Minibinder mutations against a Holdemanella GGDEF domain-containing protein

The starting design is a 79-residue minibinder whose second and fourth helices lie against a mostly helical patch of a GGDEF domain-containing protein from Holdemanella.

Target sequence, possibly a single domain of the protein: MHKIAITLMNILKKNRCKELHFVGVIYLDLNGLKEINDKMGHLAGDTLIISASYVLQEIFADNSYRIGGDEFVVIEQDVLESEFYSKYEMLLKRMKELEISVATGYIWKERCLNLSEILQAADQKMYEDKKRYYSIAQKDQRRR

Starting design: QKKMTPEEMGEFLKKVVDAGNEGALFSLRMFLKSMNLPQFKNVDEMSDEELLKESIKAAKEDPLFAKHLQELIELIKAN

A model of the two together, with the target as the first chain:
Amino acid sequence: MHKIAITLMNILKKNRCKELHFVGVIYLDLNGLKEINDKMGHLAGDTLIISASYVLQEIFADNSYRIGGDEFVVIEQDVLESEFYSKYEMLLKRMKELEISVATGYIWKERCLNLSEILQAADQKMYEDKKRYYSIAQKDQRRR
Amino acid sequence: QKKMTPEEMGEFLKKVVDAGNEGALFSLRMFLKSMNLPQFKNVDEMSDEELLKESIKAAKEDPLFAKHLQELIELIKAN
Repeated sequence: MHKIAITLMNILKKNRCKELHFVGVIYLDLNGLKEINDKMGHLAGDTLIISASYVLQEIFADNSYRIGGDEFVVIEQDVLESEFYSKYEMLLKRMKELEISVATGYIWKERCLNLSEILQAADQKMYEDKKRYYSIAQKDQRRR
Repeated sequence: QKKMTPEEMGEFLKKVVDAGNEGALFSLRMFLKSMNLPQFKNVDEMSDEELLKESIKAAKEDPLFAKHLQELIELIKAN
């Protein structure tokens, strides 16, 4: 199981006022979890959450954190942009293979002066990605 | 929670299969797909008995897999 939100807060505190280099961040949220719970029961929804956490652990190891019921964050330091993007592509591929719909916000910075600001920006990118999912789902419902 | 042996996990999963618990069986298949192991590449084509046998075998051979399988079992029990 992933580290709890307290661990993420400790990472932010430890790095306050610190310059970090080659930092990659991904915010991730599971789409459609309520619909799955309603259709297939809460065990199915909880299984999606734990399955997503295992994919994240496989790719990012201890650099992934569960921060809510259906939300995750990846924070890697000292990672090349090409390497981090390759991991991000693998994450998206694995989620698609498992039919787990995700909304993501991806940021990589060579130089990071404020980790909290980068995390907030990644969260906003994830929110915009979530709106795109919601718009597509609305179009599918209108076919009737 | 106390650590389960692979034999205890096998006994629980056998009860799931024998009862025809479709929700728990779906969760087992989803979990196995997420493990990304070669023996579970074609989970949807495996019988429930094959899934049970391969899960117990993997749990005996791989402590990390055994830990994750127990987490799934605890999730099934909670529902």

Binder helix 2 runs from target Met40 and Leu43, past Thr47 and Ser51, to Tyr54, and the following loop reaches target Glu58 and Arg94. Helix 4 lies alongside, touching target Leu43, Asp46 and Tyr54. All structures and outcomes here come from a structure prediction model, not measurement, and real binding may differ.

Each mutant is made from and compared with the parent sequence, the best design so far. Residues are the binder's unless assigned to the target.

Mutant 1. Ser27 to Asn changes a helix 2 residue that touches target Leu43 and hydrogen-bonds to target Thr47. From what the model says, this likely diminishes binding greatly. No reliable complex emerges; perhaps the longer amide fits poorly among these particular neighbours.

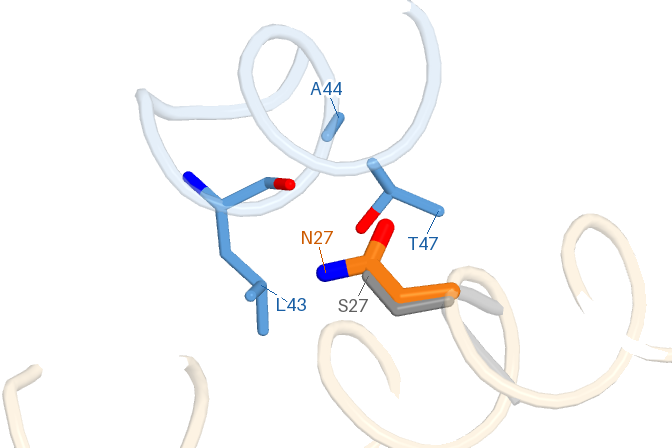
Ser27 to Asn, overlaid on the parent's pose, with the old side chain gray, the new one orange, and target Leu43, Ala44 and Thr47 blue. Each close-up shows one of several predicted models, with close polar atoms joined by dashes; the text counts only contacts that most of the models share.

Mutant 2. Ser34 to Gly removes a helix 2 side chain resting on target Ser51, at a position with a backbone hydrogen bond to target Arg94. One would expect this mutant to bind far more weakly than the parent sequence. Its placement is uncertain, possibly because glycine gives up packing and loosens the helix.

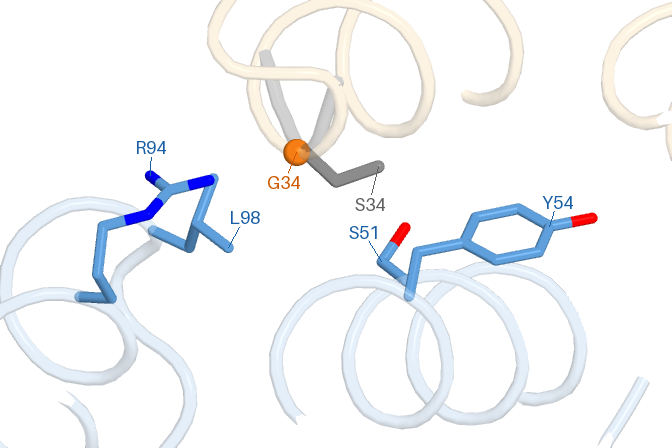
Ser34 to Gly, overlaid on the parent's pose, with target Ser51 and Arg94.

Mutant 3. Asn79 to Gln lengthens the terminal residue, which leans on target Leu43. Predicted binding after the mutation: reduced, tentatively. Glutamine touches the same leucine, so the contacts leave the drop unexplained.

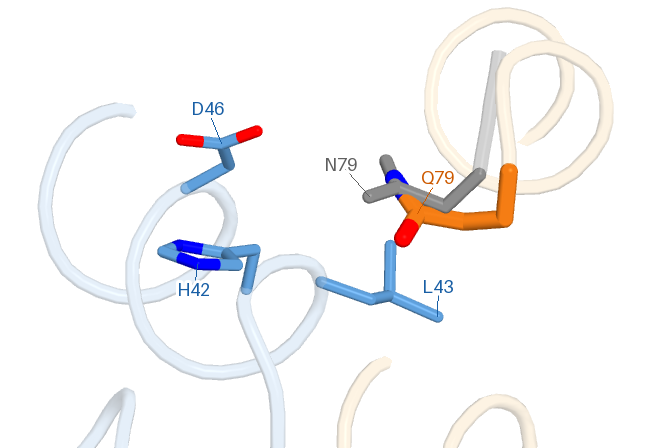
Asn79 to Gln, with target His42, Leu43 and Asp46.

Mutant 4. Met30 to Arg puts a charge where helix 2 meets target Thr47, Leu48 and Ile100. The model suggests that this likely weakens binding sharply. No dependable pose results; as this parent sits, the largely nonpolar patch may accommodate a charge poorly.

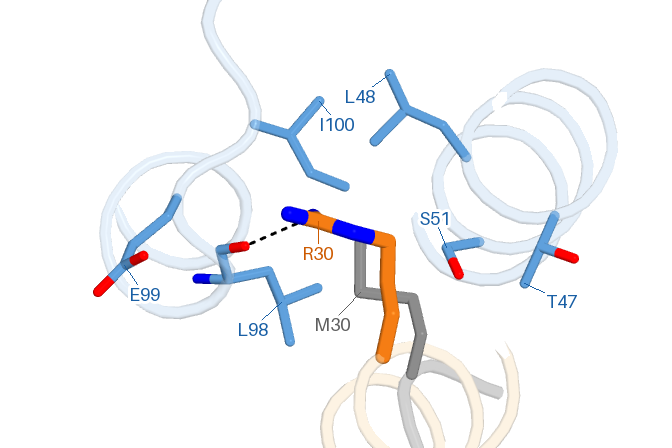
Met30 to Arg, with target Thr47, Leu48 and Ile100.

Mutant 5. Phe31 to Met, Ser34 to Pro, Asn36 to Arg and Glu71 to Asp come together. Phe31 and Glu71 contact target Tyr54, while Ser34 and Asn36 cover target Ser51, Glu58 and Arg94. One would expect much weaker binding than the parent's. The model cannot place the binder with confidence. Proline may disrupt helix 2, though no mutation is isolated.

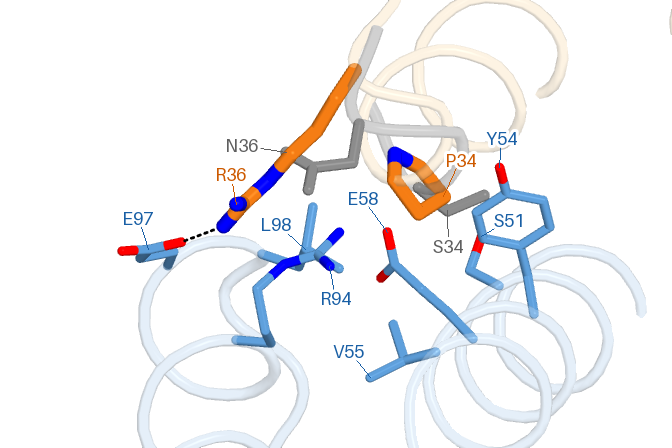
Ser34 to Pro and Asn36 to Arg, with target Ser51, Glu58 and Arg94.

Mutant 6. Ile76 to Trp enlarges a helix 4 residue lying against target Leu43. Modelled binding: reduced, tentatively. Tryptophan keeps that contact and hydrogen-bonds to target Thr47, but Ser27 loses its own bond to that threonine and its packing on target Leu43, and Met30 also slips off the threonine. The bulky ring may displace helix 2.

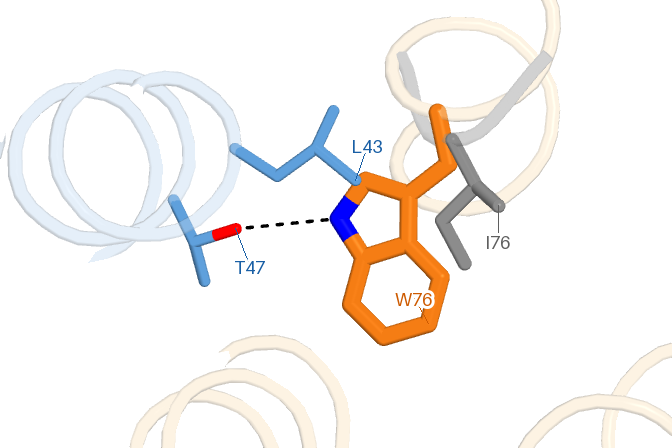
Ile76 to Trp, with target Leu43 and Thr47.

Mutant 7. Asn36 to Lys replaces the loop residue that hydrogen-bonds to target Glu58 and rests against target Arg94. By the model's account, binding likely falls steeply. No convincing arrangement appears. Lysine may be too long to reproduce the bond, or may be repelled by the arginine.

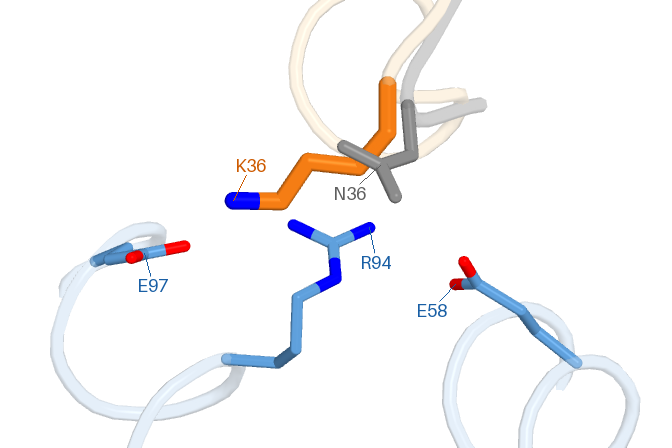
Asn36 to Lys, overlaid on the parent's pose, with target Glu58, Arg94 and Glu97.

Mutant 8. The mutations are Ser27 to Arg, Asn36 to Val, Leu72 to Asp and Leu75 to Val. Ser27 and Asn36 bond to target Thr47 and Glu58 respectively; on helix 4, Leu72 grazes target Thr47 and Leu75 meets target Leu43 and Asp46. One would expect a far looser hold on the target. The pose is unresolved. Lost hydrogen bonds or a partly buried aspartate could contribute, but the effects cannot be separated.

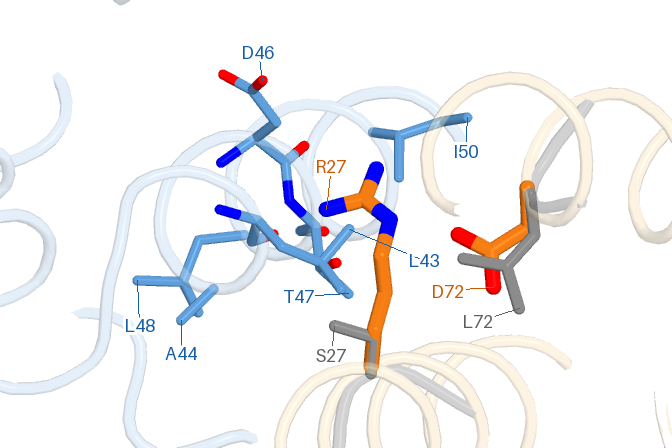
Ser27 to Arg and Leu72 to Asp, overlaid on the parent's pose, with target Leu43, Thr47 and Ile50.

Mutant 9. Ser27 to His, Phe31 to Leu, His68 to Met and Asn79 to Leu alter both ends of the interface. Ser27 and Asn79 touch target Leu43, and Phe31 and His68 touch target Tyr54. Predicted binding: greatly reduced, tentatively. With no trustworthy pose, the loss of rings beside the tyrosine is only one possible cause.

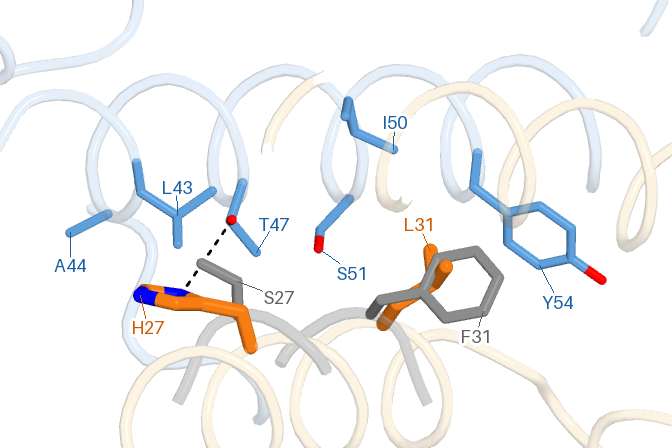
Ser27 to His and Phe31 to Leu, with target Leu43, Thr47 and Tyr54.

Mutant 10. Ser34 to Leu, Glu71 to Arg, Leu75 to Ser and Ile76 to Val change the contact with target Ser51, the hydrogen bond to target Tyr54 and the packing around target Leu43. From what the model says, the set likely diminishes binding severely. No clear binding mode remains, perhaps through crowding at position 34 or a less nonpolar helix 4.

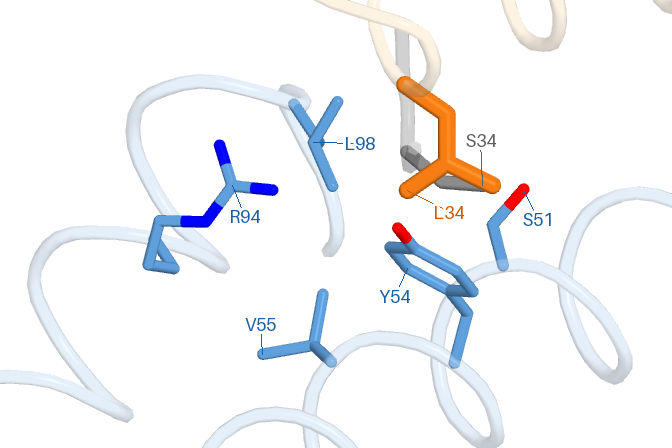
Ser34 to Leu, with target Ser51, Tyr54, Arg94 and Leu98.

Mutant 11. Ser27 to Gln places a longer amide where serine meets target Leu43 and Thr47. One would expect this mutant to bind much more weakly than the parent sequence. Its position on the target is undetermined, again consistent with limited room here in this parent.

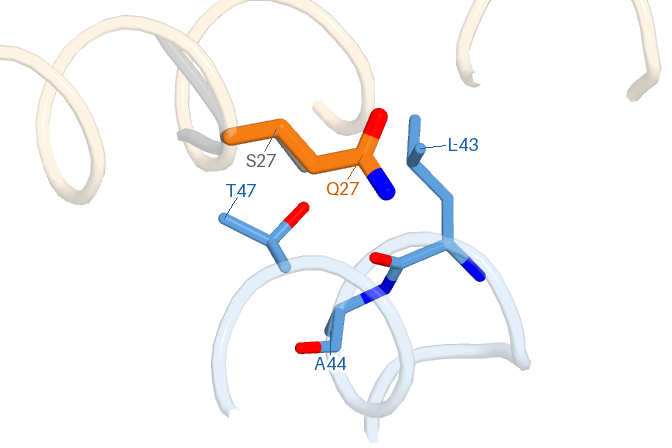
Ser27 to Gln, overlaid on the parent's pose, with target Leu43, Ala44 and Thr47.

Mutant 12. Gly23 to Glu and Ser27 to Asn on helix 2 join His68 to Tyr and Leu75 to Ala on helix 4. Gly23 only brushes target Leu43, Ser27 and Leu75 lie against it, and His68 meets target Tyr54. Predicted binding: improved, tentatively, and this becomes the parent sequence. Glu23 packs against target Leu43, Asn27 retains serine's contacts, and Ala75 keeps only target Asp46. Tyr68 spreads over target Ile50, Ser53, Tyr54 and Gln57, hydrogen-bonding to the last. Phe31 shifts from target Tyr54 to Ile50, Leu64 gains target Tyr54, and Ser34 bonds to target Ser51, while Glu71 loses its bond and Met30 its packing on target Thr47. Since Asn27 fares poorly alone, its companions probably reseat the binder, though none can be credited individually.

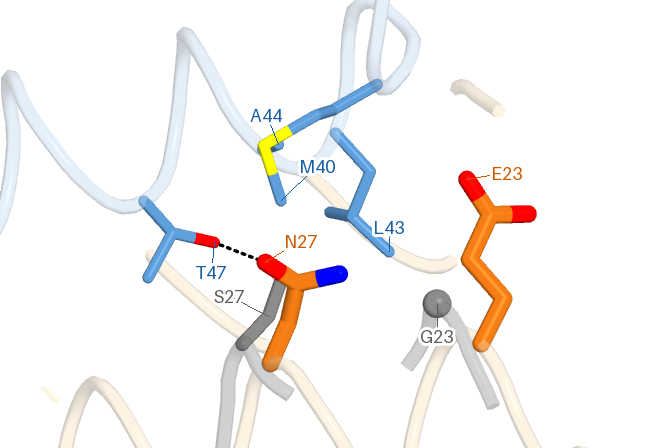
Ser27 to Asn and Gly23 to Glu, with target Met40, Leu43, Ala44 and Thr47.

Mutant 13. Asn27 to Arg, Met35 to Phe, Leu64 to Phe and Ala75 to Leu all add bulk. Asn27 bonds to target Thr47, Met35 and Leu64 adjoin target Tyr54, and Ala75 meets target Asp46. The model indicates a likely large loss of binding. It finds no secure pose, which may reflect overcrowding.

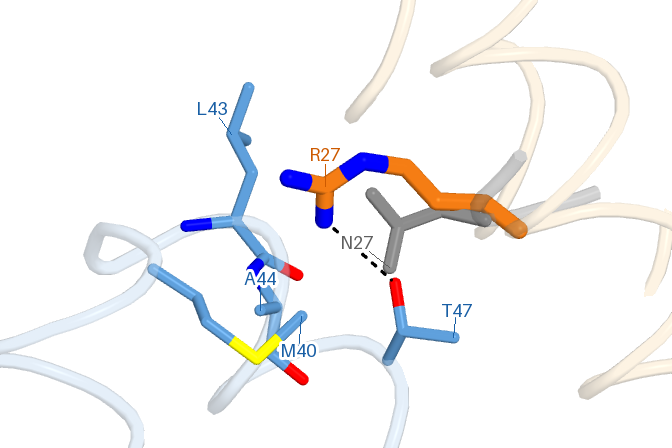
Asn27 to Arg, with target Met40, Leu43, Ala44 and Thr47.

Mutant 14. Tyr68 to Leu replaces the ring spanning target Ile50, Ser53, Tyr54 and Gln57. One would expect far weaker binding than the parent's. The complex is no longer well defined, plausibly because leucine offers neither the broad flat face nor a hydroxyl for hydrogen bonding.

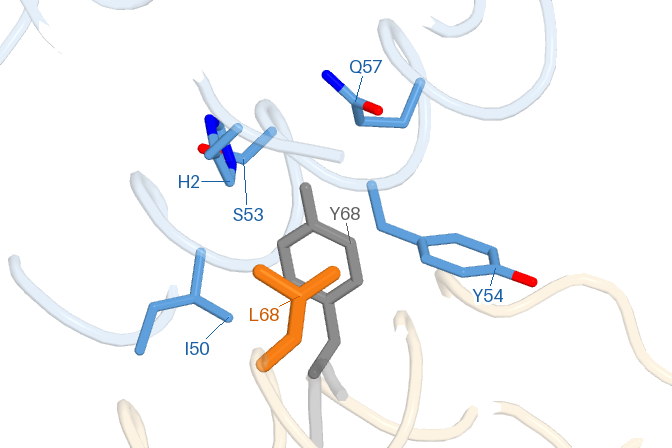
Tyr68 to Leu, with target Ile50, Ser53, Tyr54 and Gln57.

Mutant 15. Met30 to Arg recurs, in a parent whose methionine only skims target Thr47 and Ser51. Computed binding: improved, tentatively, and the mutation is carried forward. Arg30 hydrogen-bonds to the backbone of target Ala44, and Tyr68 gains a bond to the backbone of target Ser53. Unlike in mutant 4, there is little packing to sacrifice, which may explain the reversal.

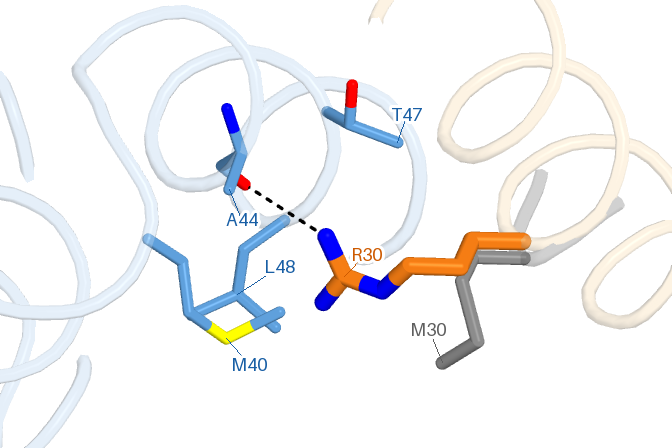
Met30 to Arg, with target Met40, Ala44, Thr47 and Leu48.

Mutant 16. Leu72 to Phe enlarges a helix 4 residue now resting on target Ile50. From what the model says, this likely enhances binding, and it joins the parent sequence. The ring only lightly touches target Leu43, Thr47 and Ile50. Asn79 gains target His42, but Asn27 loses target Thr47 and Leu64 loses target Glu58. These contacts do not readily explain the gain.

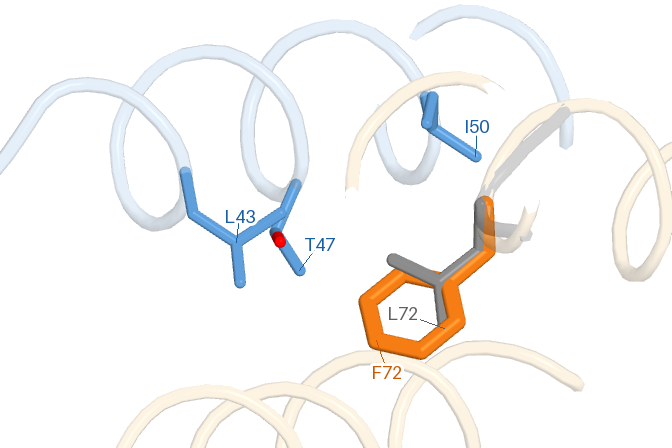
Leu72 to Phe, with target Leu43, Thr47 and Ile50.

Mutant 17. Met35 to Tyr changes a helix 2 residue that meets target Tyr54 through packing and a backbone hydrogen bond. One would expect much weaker binding, so the parent sequence stands. Tyr35 keeps the packing but loses the bond; the rigid ring may hold the backbone away.

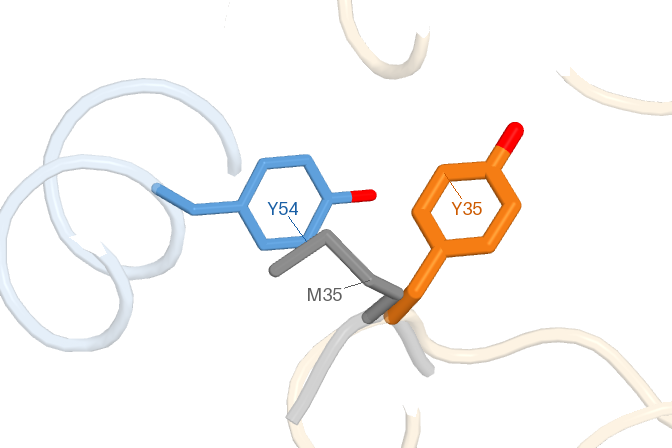
Met35 to Tyr, with target Tyr54.

The best design is mutant 16, predicted to bind far better than the start, with a confidently modelled interface. It carries Gly23 to Glu, Ser27 to Asn, Met30 to Arg, His68 to Tyr, Leu72 to Phe and Leu75 to Ala.

Final design: QKKMTPEEMGEFLKKVVDAGNEEALFNLRRFLKSMNLPQFKNVDEMSDEELLKESIKAAKEDPLFAKYLQEFIEAIKAN

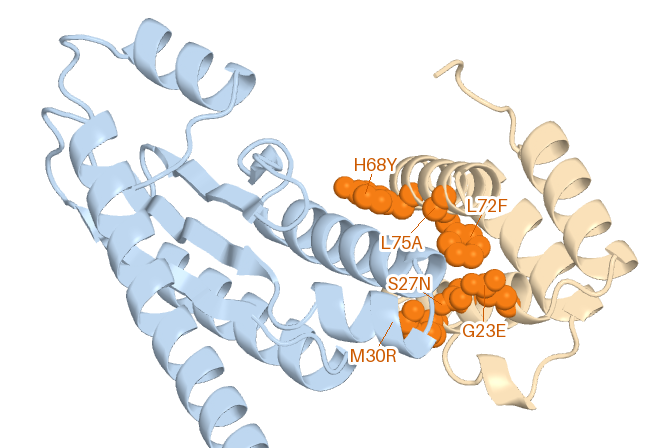
The whole final complex, with the target pale blue, the binder pale orange and side chains that differ from the start as orange spheres.

Around target Tyr54, the predictions favor tyrosine at binder position 68, reaching target Ile50, Ser53 and Gln57, and a flexible methionine at 35. They favor small polar residues nearby: Ser34 against target Ser51 and Arg94, and Asn36 bonded to target Glu58. Toward target Leu43, they prefer Phe72, Ile76 and Asn79, with Glu23 and Ala75 supported only as part of a group. Asn27 and Arg30 depend on context, since both belong to the best design yet fare poorly alone in the starting one. The predictions argue against glycine at 34, tyrosine at 35, lysine at 36, leucine at 68, tryptophan at 76 and long side chains at 27.